Substitutions in a minibinder against a metal-sulfur cluster assembly factor

The target is a metal-sulfur cluster assembly factor from Bacteroidota.

Target sequence: MNIKTNSNEKCNYALQDLYHVDDPEIGLNIVDLGLLYEMYFDEVDNKLMCIMTLTTQFCPMGDAITTDTRASLAKSFPDWEVTVNLTFDPAWNFSMISPEGRTFLGR

Starting binder sequence: SRERRARERLYRLMEREMAEPLLDYLREVPPGEREALAEELIRFFRHVARREKKILGLGDEFDEEDREAVREFERRLREIVGQ

Here is the predicted structure of the unmutated complex.
């Protein structure tokens, strides 16, 4: 797990539902694709900031993927203010796919 | 036509949007690792192309034009492996 975070416990909890959020063009969930770069948890103000990417900046599904990500996080942390920010710096690359994801794609 | 636009979208993905980042990544790894990585990239390229064909309503079997696009990607990979 290479997600930058200030709370491994809360991050791991969030990931359980995020495994259900897919990139429809690839057919693999966003966790195994390595699309999640950062999750920051502000427990004083109950704010969650997630920084993520897409496999390409040309993806027409980008709004749907970020919306599904926000919805997943809001379900895991009810009453928290959830912000999902998209970045392409660094650009996603193939090495970001988890070993499990590579096995799925090799089939 | 709808089919023509679908095919244009498919080949834009295959020839540019997917191919170029994968080739760029292959250039970044050490030469000794490139052959094994190239094999993974070919499988990924085919996987995504097949899914995109299905989404676009073009079926999931590769026709001759699709196979030509795959062969072009393979050729570009081999050029990098040989560097």
């Amino acid at each position: 797990m290479n997600i930058k975070t200030n709370s491994n416990e809360k991050c791991n909890y969030a990931l359980q539902d995020l495994y259900h959020v897919d990139d429809p063009e690839i057919g693999l969930n966003i966790v195994d694709l390595g699309l999640l770069y950062e999750m920051y948890f502000d427990e004083v103000d109950n704010k969650l900031m997630c920084i993520m990417t897409l496999t390409t900046q040309f993806c027409p599904m980008g709004d749907a993927i970020t919306t599904d990500t926000r919805a997943s996080l809001a379900k895991s942390f009810p009453d928290w203010e959830v912000t999902v920010n998209l970045t392409f710096d660094p650009a996603w690359n193939f090495s970001m796919i988890s070993p499990e994801g590579r096995t799925f794609l090799g089939r | 036509s709808r089919e023509r636009r679908a095919r244009e979208r498919l080949y834009r993905l295959m020839e540019r949007e997917m191919a170029e980042p994968l080739l760029d990544y292959l250039r970044e790894v050490p030469p000794g690792e490139r052959e094994a990585l190239a094999e993974e990239l070919i499988r990924f390229f085919r996987h995504v192309a097949r899914r995109e064909k299905k989404i676009l309503g073009l079926g999931d079997e590769f026709d001759e034009e699709d196979r030509e696009a795959v062969r072009e990607f393979e050729r570009r990979l081999r050029e990098i492996v040989g560097q």

All structures and binding effects described here are predicted by computation, not measured in a laboratory.

The first round makes R51→A and I55→V in the binder's second helix. R51 hydrogen-bonds to the backbone of target P24 and lies against E25, I26 and G27, while I55 touches E25. The variant ranks far lower, and the starting design remains the incumbent. No reliable bound arrangement emerges. Alanine cannot reach the loop or offer a side-chain hydrogen bond, a likely cost, though the smaller valine may contribute.

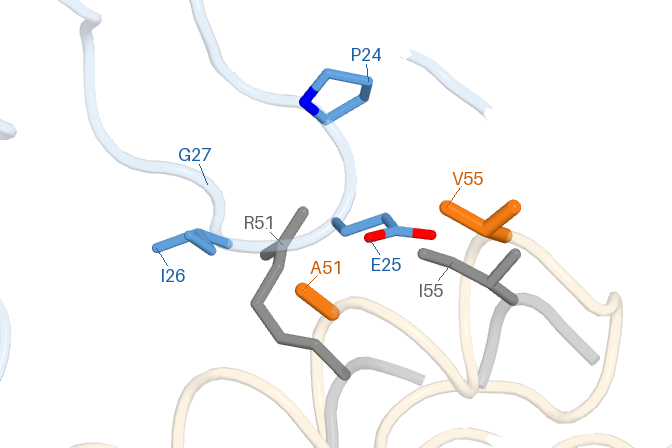
R51→A and I55→V beside target P24, E25, I26 and G27, with old side chains gray, new ones orange and target residues blue. Dashes in these pictures mark polar contacts in a single prediction; some don't hold up in repeat predictions, and the text doesn't count them.

Round two tries R43→L and H47→V. R43 only grazes target G106, whereas H47 hydrogen-bonds to the backbone of I26 and rests on L105. Predicted binding is much weaker, and the complex cannot be placed with confidence. Since valine cannot replace the histidine's hydrogen bond, position 47 is the likelier cause.

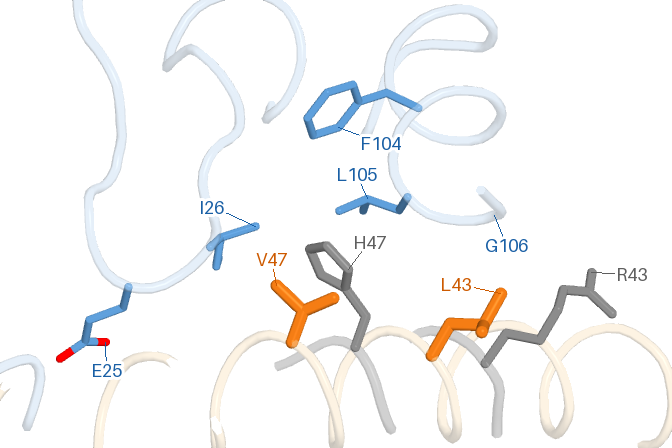
H47→V and R43→L near target I26, L105 and G106.

Round three combines E40→K, F44→W, V48→R and R51→M. E40 touches target F94 and forms a salt bridge with R102, F44 lies against I26, F94 and L105, V48 brushes E25 and I26, and R51 holds the P24 backbone. The predicted effect is strongly negative, with no dependable model of the complex. Charge reversal beside R102, crowding at 44 and 48, and the lost hydrogen bond are all plausible causes.

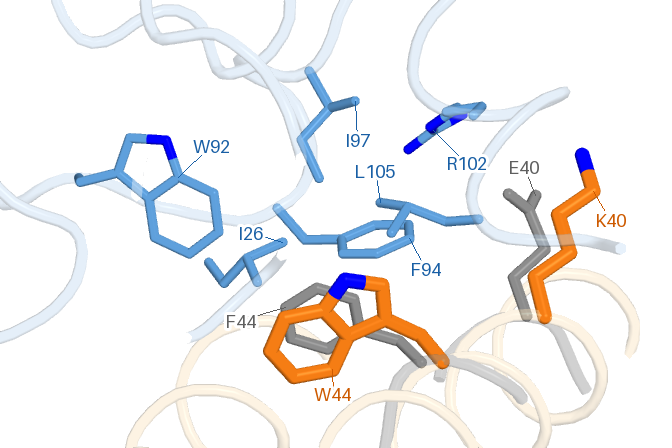
F44→W and E40→K, laid onto the earlier pose, near target I26, F94, R102 and L105.

Round four pairs E40→Q with R51→M, again replacing the partners of target R102 and P24. The pair is computed to be highly unfavorable and yields no credible binding mode. Both new side chains roughly preserve length but remove charge, which suggests that shape alone is insufficient in at least one position.

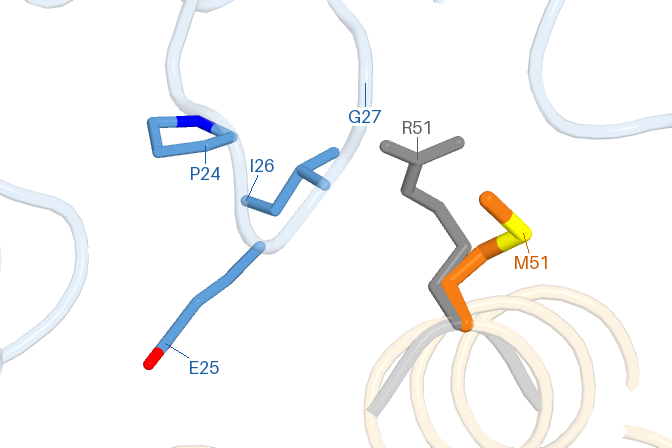
R51→M, laid onto the earlier pose, beside target P24, E25, I26 and G27.

In round five, L22→H and L41→A replace two leucines that meet target F94 from the first and second helices. The variant ranks far lower, and its position on the target is uncertain. One more polar side chain and one much smaller probably spoil the nonpolar cradle around that ring.

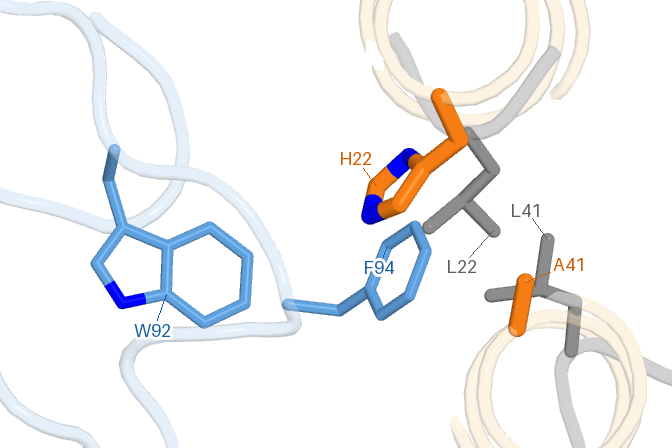
L22→H and L41→A near target W92 and F94.

Round six introduces Y25→L and E52→R. Binder Y25 covers target N93, F94 and S95, and E52 sits near the like charge of target E25. Predicted binding is about the same, so the starting design stays. L25 retains only F94, while R52 forms a salt bridge with E25. Binder E17 also gains a hydrogen bond to T56, and F44 reaches W92. Better electrostatics may offset reduced packing, or both changes may matter little.

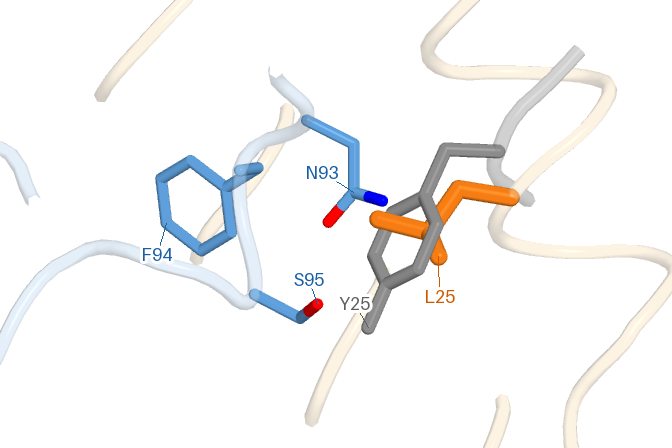
Y25→L beside target N93, F94 and S95.

Round seven makes E17→S and G82→A. E17, in the first helix, lies against target F58, while G82, in the third, has no lasting target contact. The predicted effect is positive, and the variant becomes the incumbent. S17 touches T56, and binder R16 now meets F58. A small neutral residue may fit this loop better than glutamate. A82 remains away from the target but could help by stabilizing its helix.

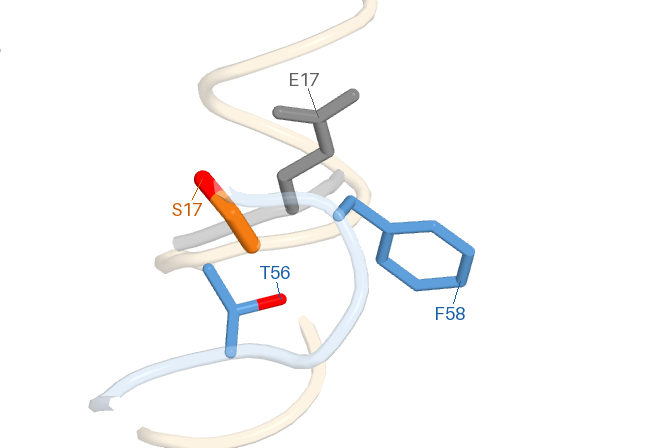
E17→S beside target T56 and F58.

Round eight brings L10→A, M14→H, P21→I and V48→F. The first three positions, all in the first helix, make no persistent target contact, and V48 touches target I26. The set is predicted to boost binding, and all four are carried forward. H14 hydrogen-bonds to target E25 and T56 and nestles against F58, C59 and P60. A10 meets P60, I21 meets T56, W92 and N93, and F48 stays on I26. Binder L13 and S17 gain F58 and M18 gains T55, while R16 leaves F58, Y25 leaves N93 and H47 leaves L105. Broader engagement of the first helix probably explains the gain, perhaps aided by removing a helix-distorting proline, but no substitution can be credited alone.

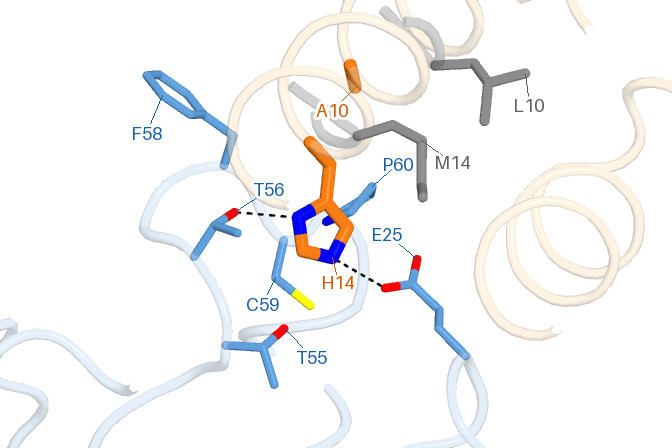
M14→H and L10→A, with the old binder laid onto the new pose, near target E25, T56, F58, C59 and P60.

Round nine tries R46→K and E52→K in the second helix. R46 has no regular partner on the target, and E52 now presses against the similarly charged target E25. The variant ranks higher and takes over as the incumbent. Neither lysine makes a sustained target contact. Binder Y11 gains E25 and P60, while I55 leaves M61 and L56 leaves P60. Relief of charge repulsion is a reasonable inference, though arginine at 52 brought no net gain alongside Y25→L.

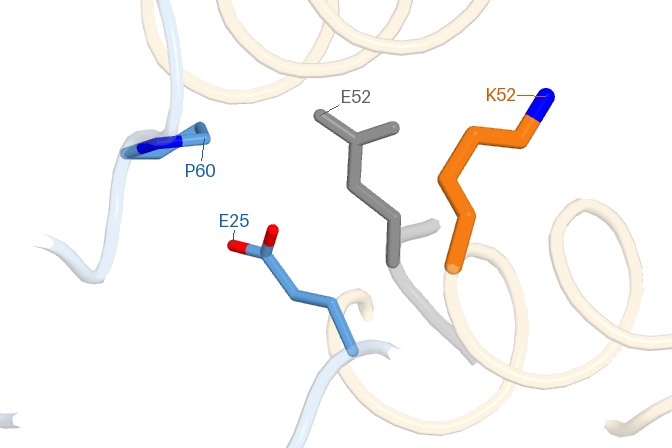
E52→K near target E25 and P60.

Round ten makes M18→P and R51→I. M18 rests on target T55, T56 and W92, and R51 still bonds to the P24 backbone. Predicted binding is far weaker, with no trustworthy placement of the binder. Proline may disrupt the first helix, and isoleucine, like alanine and methionine before it, cannot supply arginine's hydrogen bond.

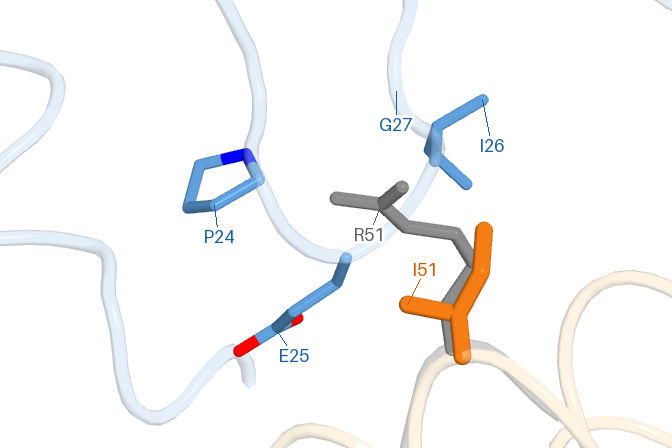
R51→I, laid onto the earlier pose, beside target P24, E25, I26 and G27.

In round eleven the substitutions are L37→E and F73→L. L37 touches target F94, and F73 in the third helix has no steady target contact. The predicted effect is essentially neutral, and the incumbent is retained. E37 forms a salt bridge with target R102, while both it and binder E40 lose touch with F94. The ion pair may compensate for the lost packing. L73 stays clear of the target.

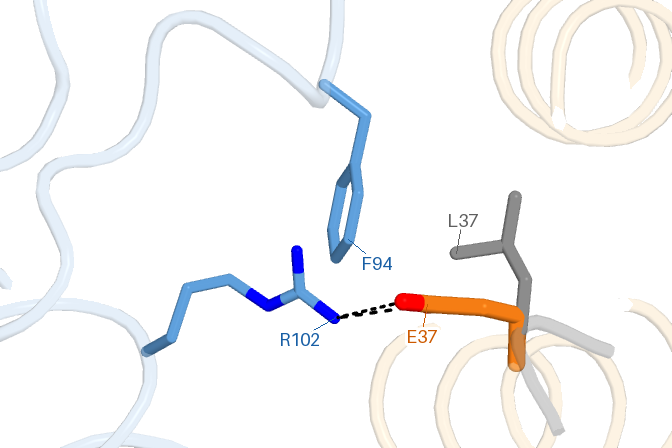
L37→E near target F94 and R102.

Round twelve combines A10→L, H14→S, E40→Q and F44→V. A10 skims target F58 and P60, H14 bonds to E25 and T56, E40 pairs with R102, and F44 spans I26, F94 and L105. The combination is predicted to diminish binding sharply, and no convincing complex forms in the model. Serine and valine are probably too short to replace the rings, and glutamine cannot form the salt bridge, so the loss has several possible sources.

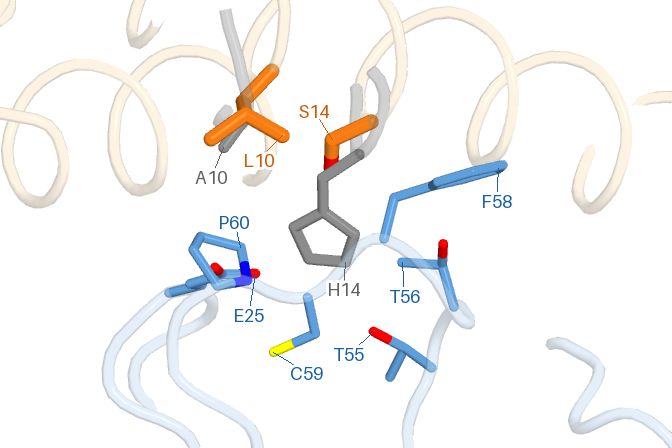
H14→S and A10→L near target E25, T56, F58, C59 and P60.

Round thirteen tests L13→W and R43→Y. L13 leans on target F58, and R43 has no consistent target contact. The variant ranks far lower. W13 keeps F58, and Y43 hydrogen-bonds to the L105 backbone and touches G106. Binder F44 gains W92 and I97 and K52 gains E25, but Y11 loses E25 and P60, and H14 no longer packs against T56. The bulky rings may disturb the seating of the first helix, although the contacts do not clearly explain so large a drop.

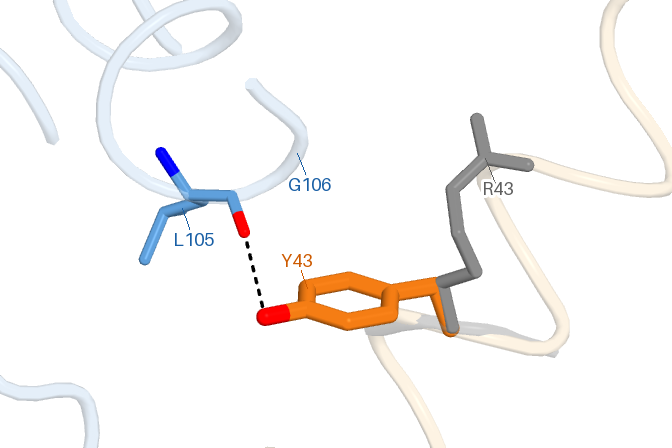
R43→Y beside target L105 and G106.

Round fourteen makes L22→I, F44→L, F48→L and I55→E. L22 touches target F94, F44 bridges I26, F94 and L105, F48 covers E25 and I26, and I55 meets P24 and E25. The predicted effect is strongly negative, leaving the bound geometry unresolved. Smaller or differently branched side chains may leave gaps, and E55 would put another negative charge beside target E25.

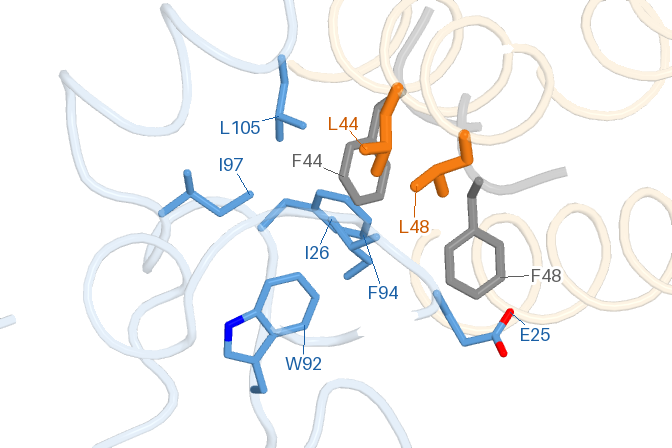
F44→L and F48→L near target E25, I26, F94 and L105.

Round fifteen returns to L37→E, now with F45→Y. L37 sits against target F94, while F45 makes no stable target contact. The pair is computed to be very unfavorable. The binder shifts on the target, E37 finds no steady partner, Y45 just reaches I26, and binder M18 loses T56. Because L37→E was tolerated alongside F73→L, suspicion falls on the added hydroxyl at 45, which may upset the binder's own packing.

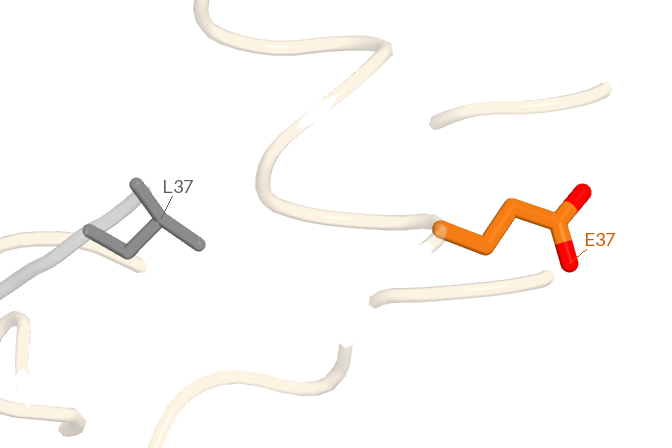
L37→E, with the old binder laid onto the new pose and no target residue near enough to draw.

Round sixteen pairs Y25→F with E40→M. Binder Y25 lies on target F94 and S95, and E40 touches F94 while pairing with R102. Predicted binding is much weaker. Both replacements keep their packing partners, but the salt bridge disappears. That loss is the likelier cause, since position 25 has already accepted leucine alongside E52→R, although the missing tyrosine hydroxyl could also matter.

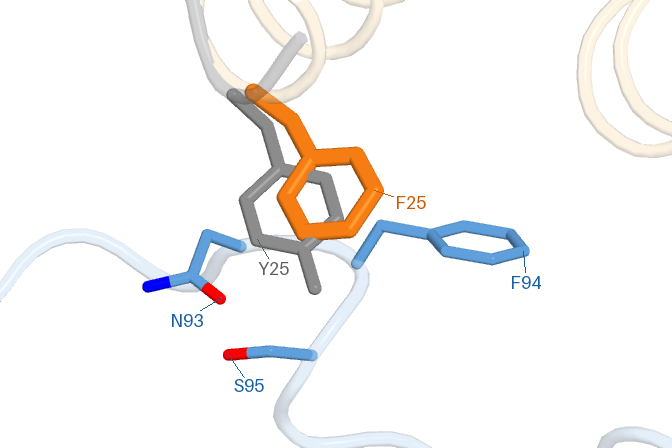
Y25→F beside target N93, F94 and S95.

Round seventeen makes L22→G and L41→I, both at leucines that contact target F94. The variant ranks far below the incumbent. I41 still meets the ring, but G22 scarcely reaches it. Binder M18 and I21 lose W92 and E40 loses F94, while Y11 gains a hydrogen bond to E25, Y25 gains N93 and F44 gains I97. Glycine probably leaves a cavity and loosens the helix, for which these gains do not appear to compensate.

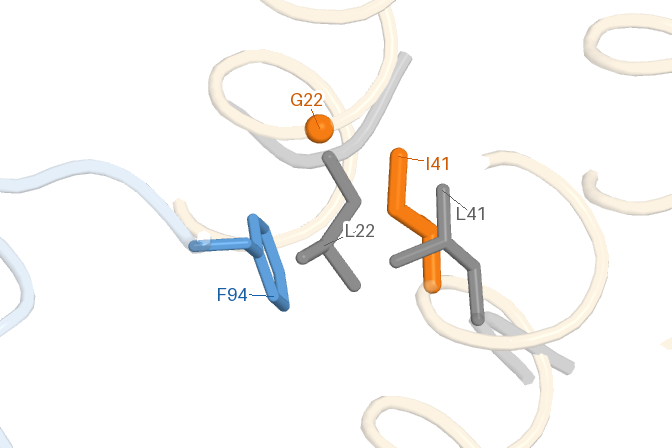
L41→I and L22→G around target F94.

Round eighteen introduces A10→F and L13→H. A10 lightly touches target F58 and P60, and L13 rests on F58. The predicted effect is negative, and the incumbent stands. F10 packs against P60 and H13 retains F58, so the contacts offer no clear explanation. The large ring at 10 may fit less comfortably than alanine.

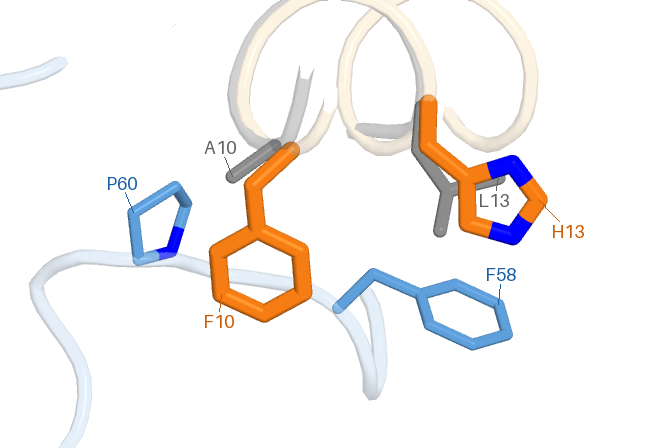
A10→F and L13→H near target F58 and P60.

Round nineteen tries L13→E and S17→A. L13 contacts target F58, and S17 contacts T56 and F58. The variant ranks about level with the incumbent, which is kept. Both replacements preserve those contacts, suggesting that position 13 need not be hydrophobic and that small size matters more at 17 than a hydroxyl does.

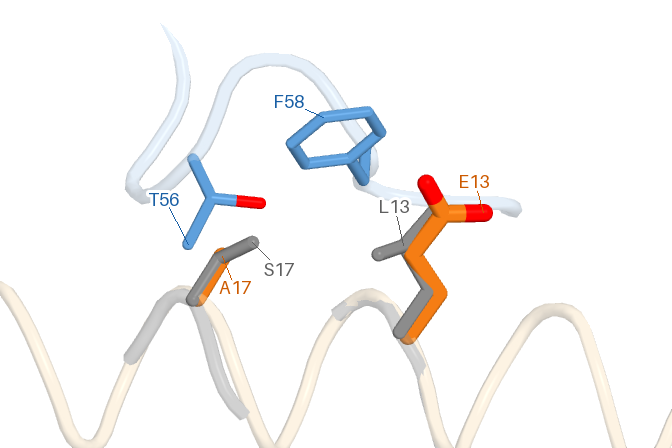
S17→A and L13→E beside target T56 and F58.

The best design overall is the one from round nine, which ranks far higher than the start and has a confidently predicted interface. It carries L10→A, M14→H, E17→S, P21→I, R46→K, V48→F, E52→K and G82→A.

Final binder sequence: SRERRARERAYRLHERSMAEILLDYLREVPPGEREALAEELIRFFKHFARRKKKILGLGDEFDEEDREAVREFERRLREIVAQ

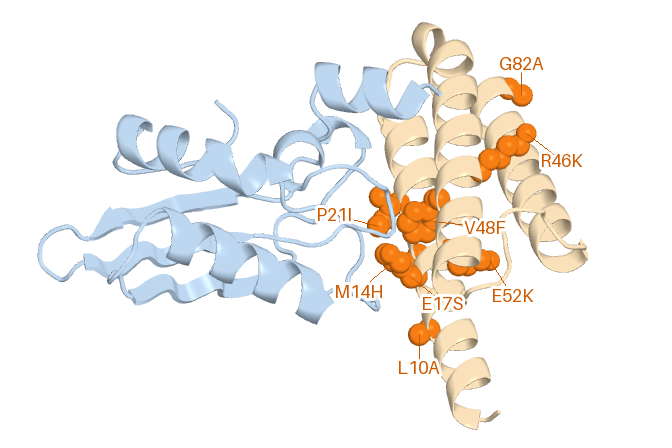
The whole final complex, with the target pale blue, the binder pale orange and side chains that differ from the start as orange spheres.

The predictions favor a binder that engages three parts of this target, though every preference is inferred from substitutions made in groups. At the loop from target P24 to G27, they favor arginine at 51 and histidine at 47 for backbone hydrogen bonds, with nonpolar F48 and I55 alongside and no negative charge at 52 facing target E25. Around target F94, they favor leucines at 22 and 41 and phenylalanine at 44, with Y25 at the rim and glutamate at 40 to pair with target R102. Along target T55 to P60 and nearby W92, they favor histidine at 14 to bond with E25 and T56, small residues at 10 and 17, and nonpolar M18 and I21.

Binder positions 13 and 37 can accept glutamate in some combinations, without predicted gain. The changes to avoid are those that strip the polar groups from 40, 47 or 51, hollow out the cradle around target F94, or put proline or glycine into the contacting stretch of the first helix. Added bulk at 10, 13 or 43 and a hydroxyl at 45 also accompany weaker predicted binding, even where new contacts appear.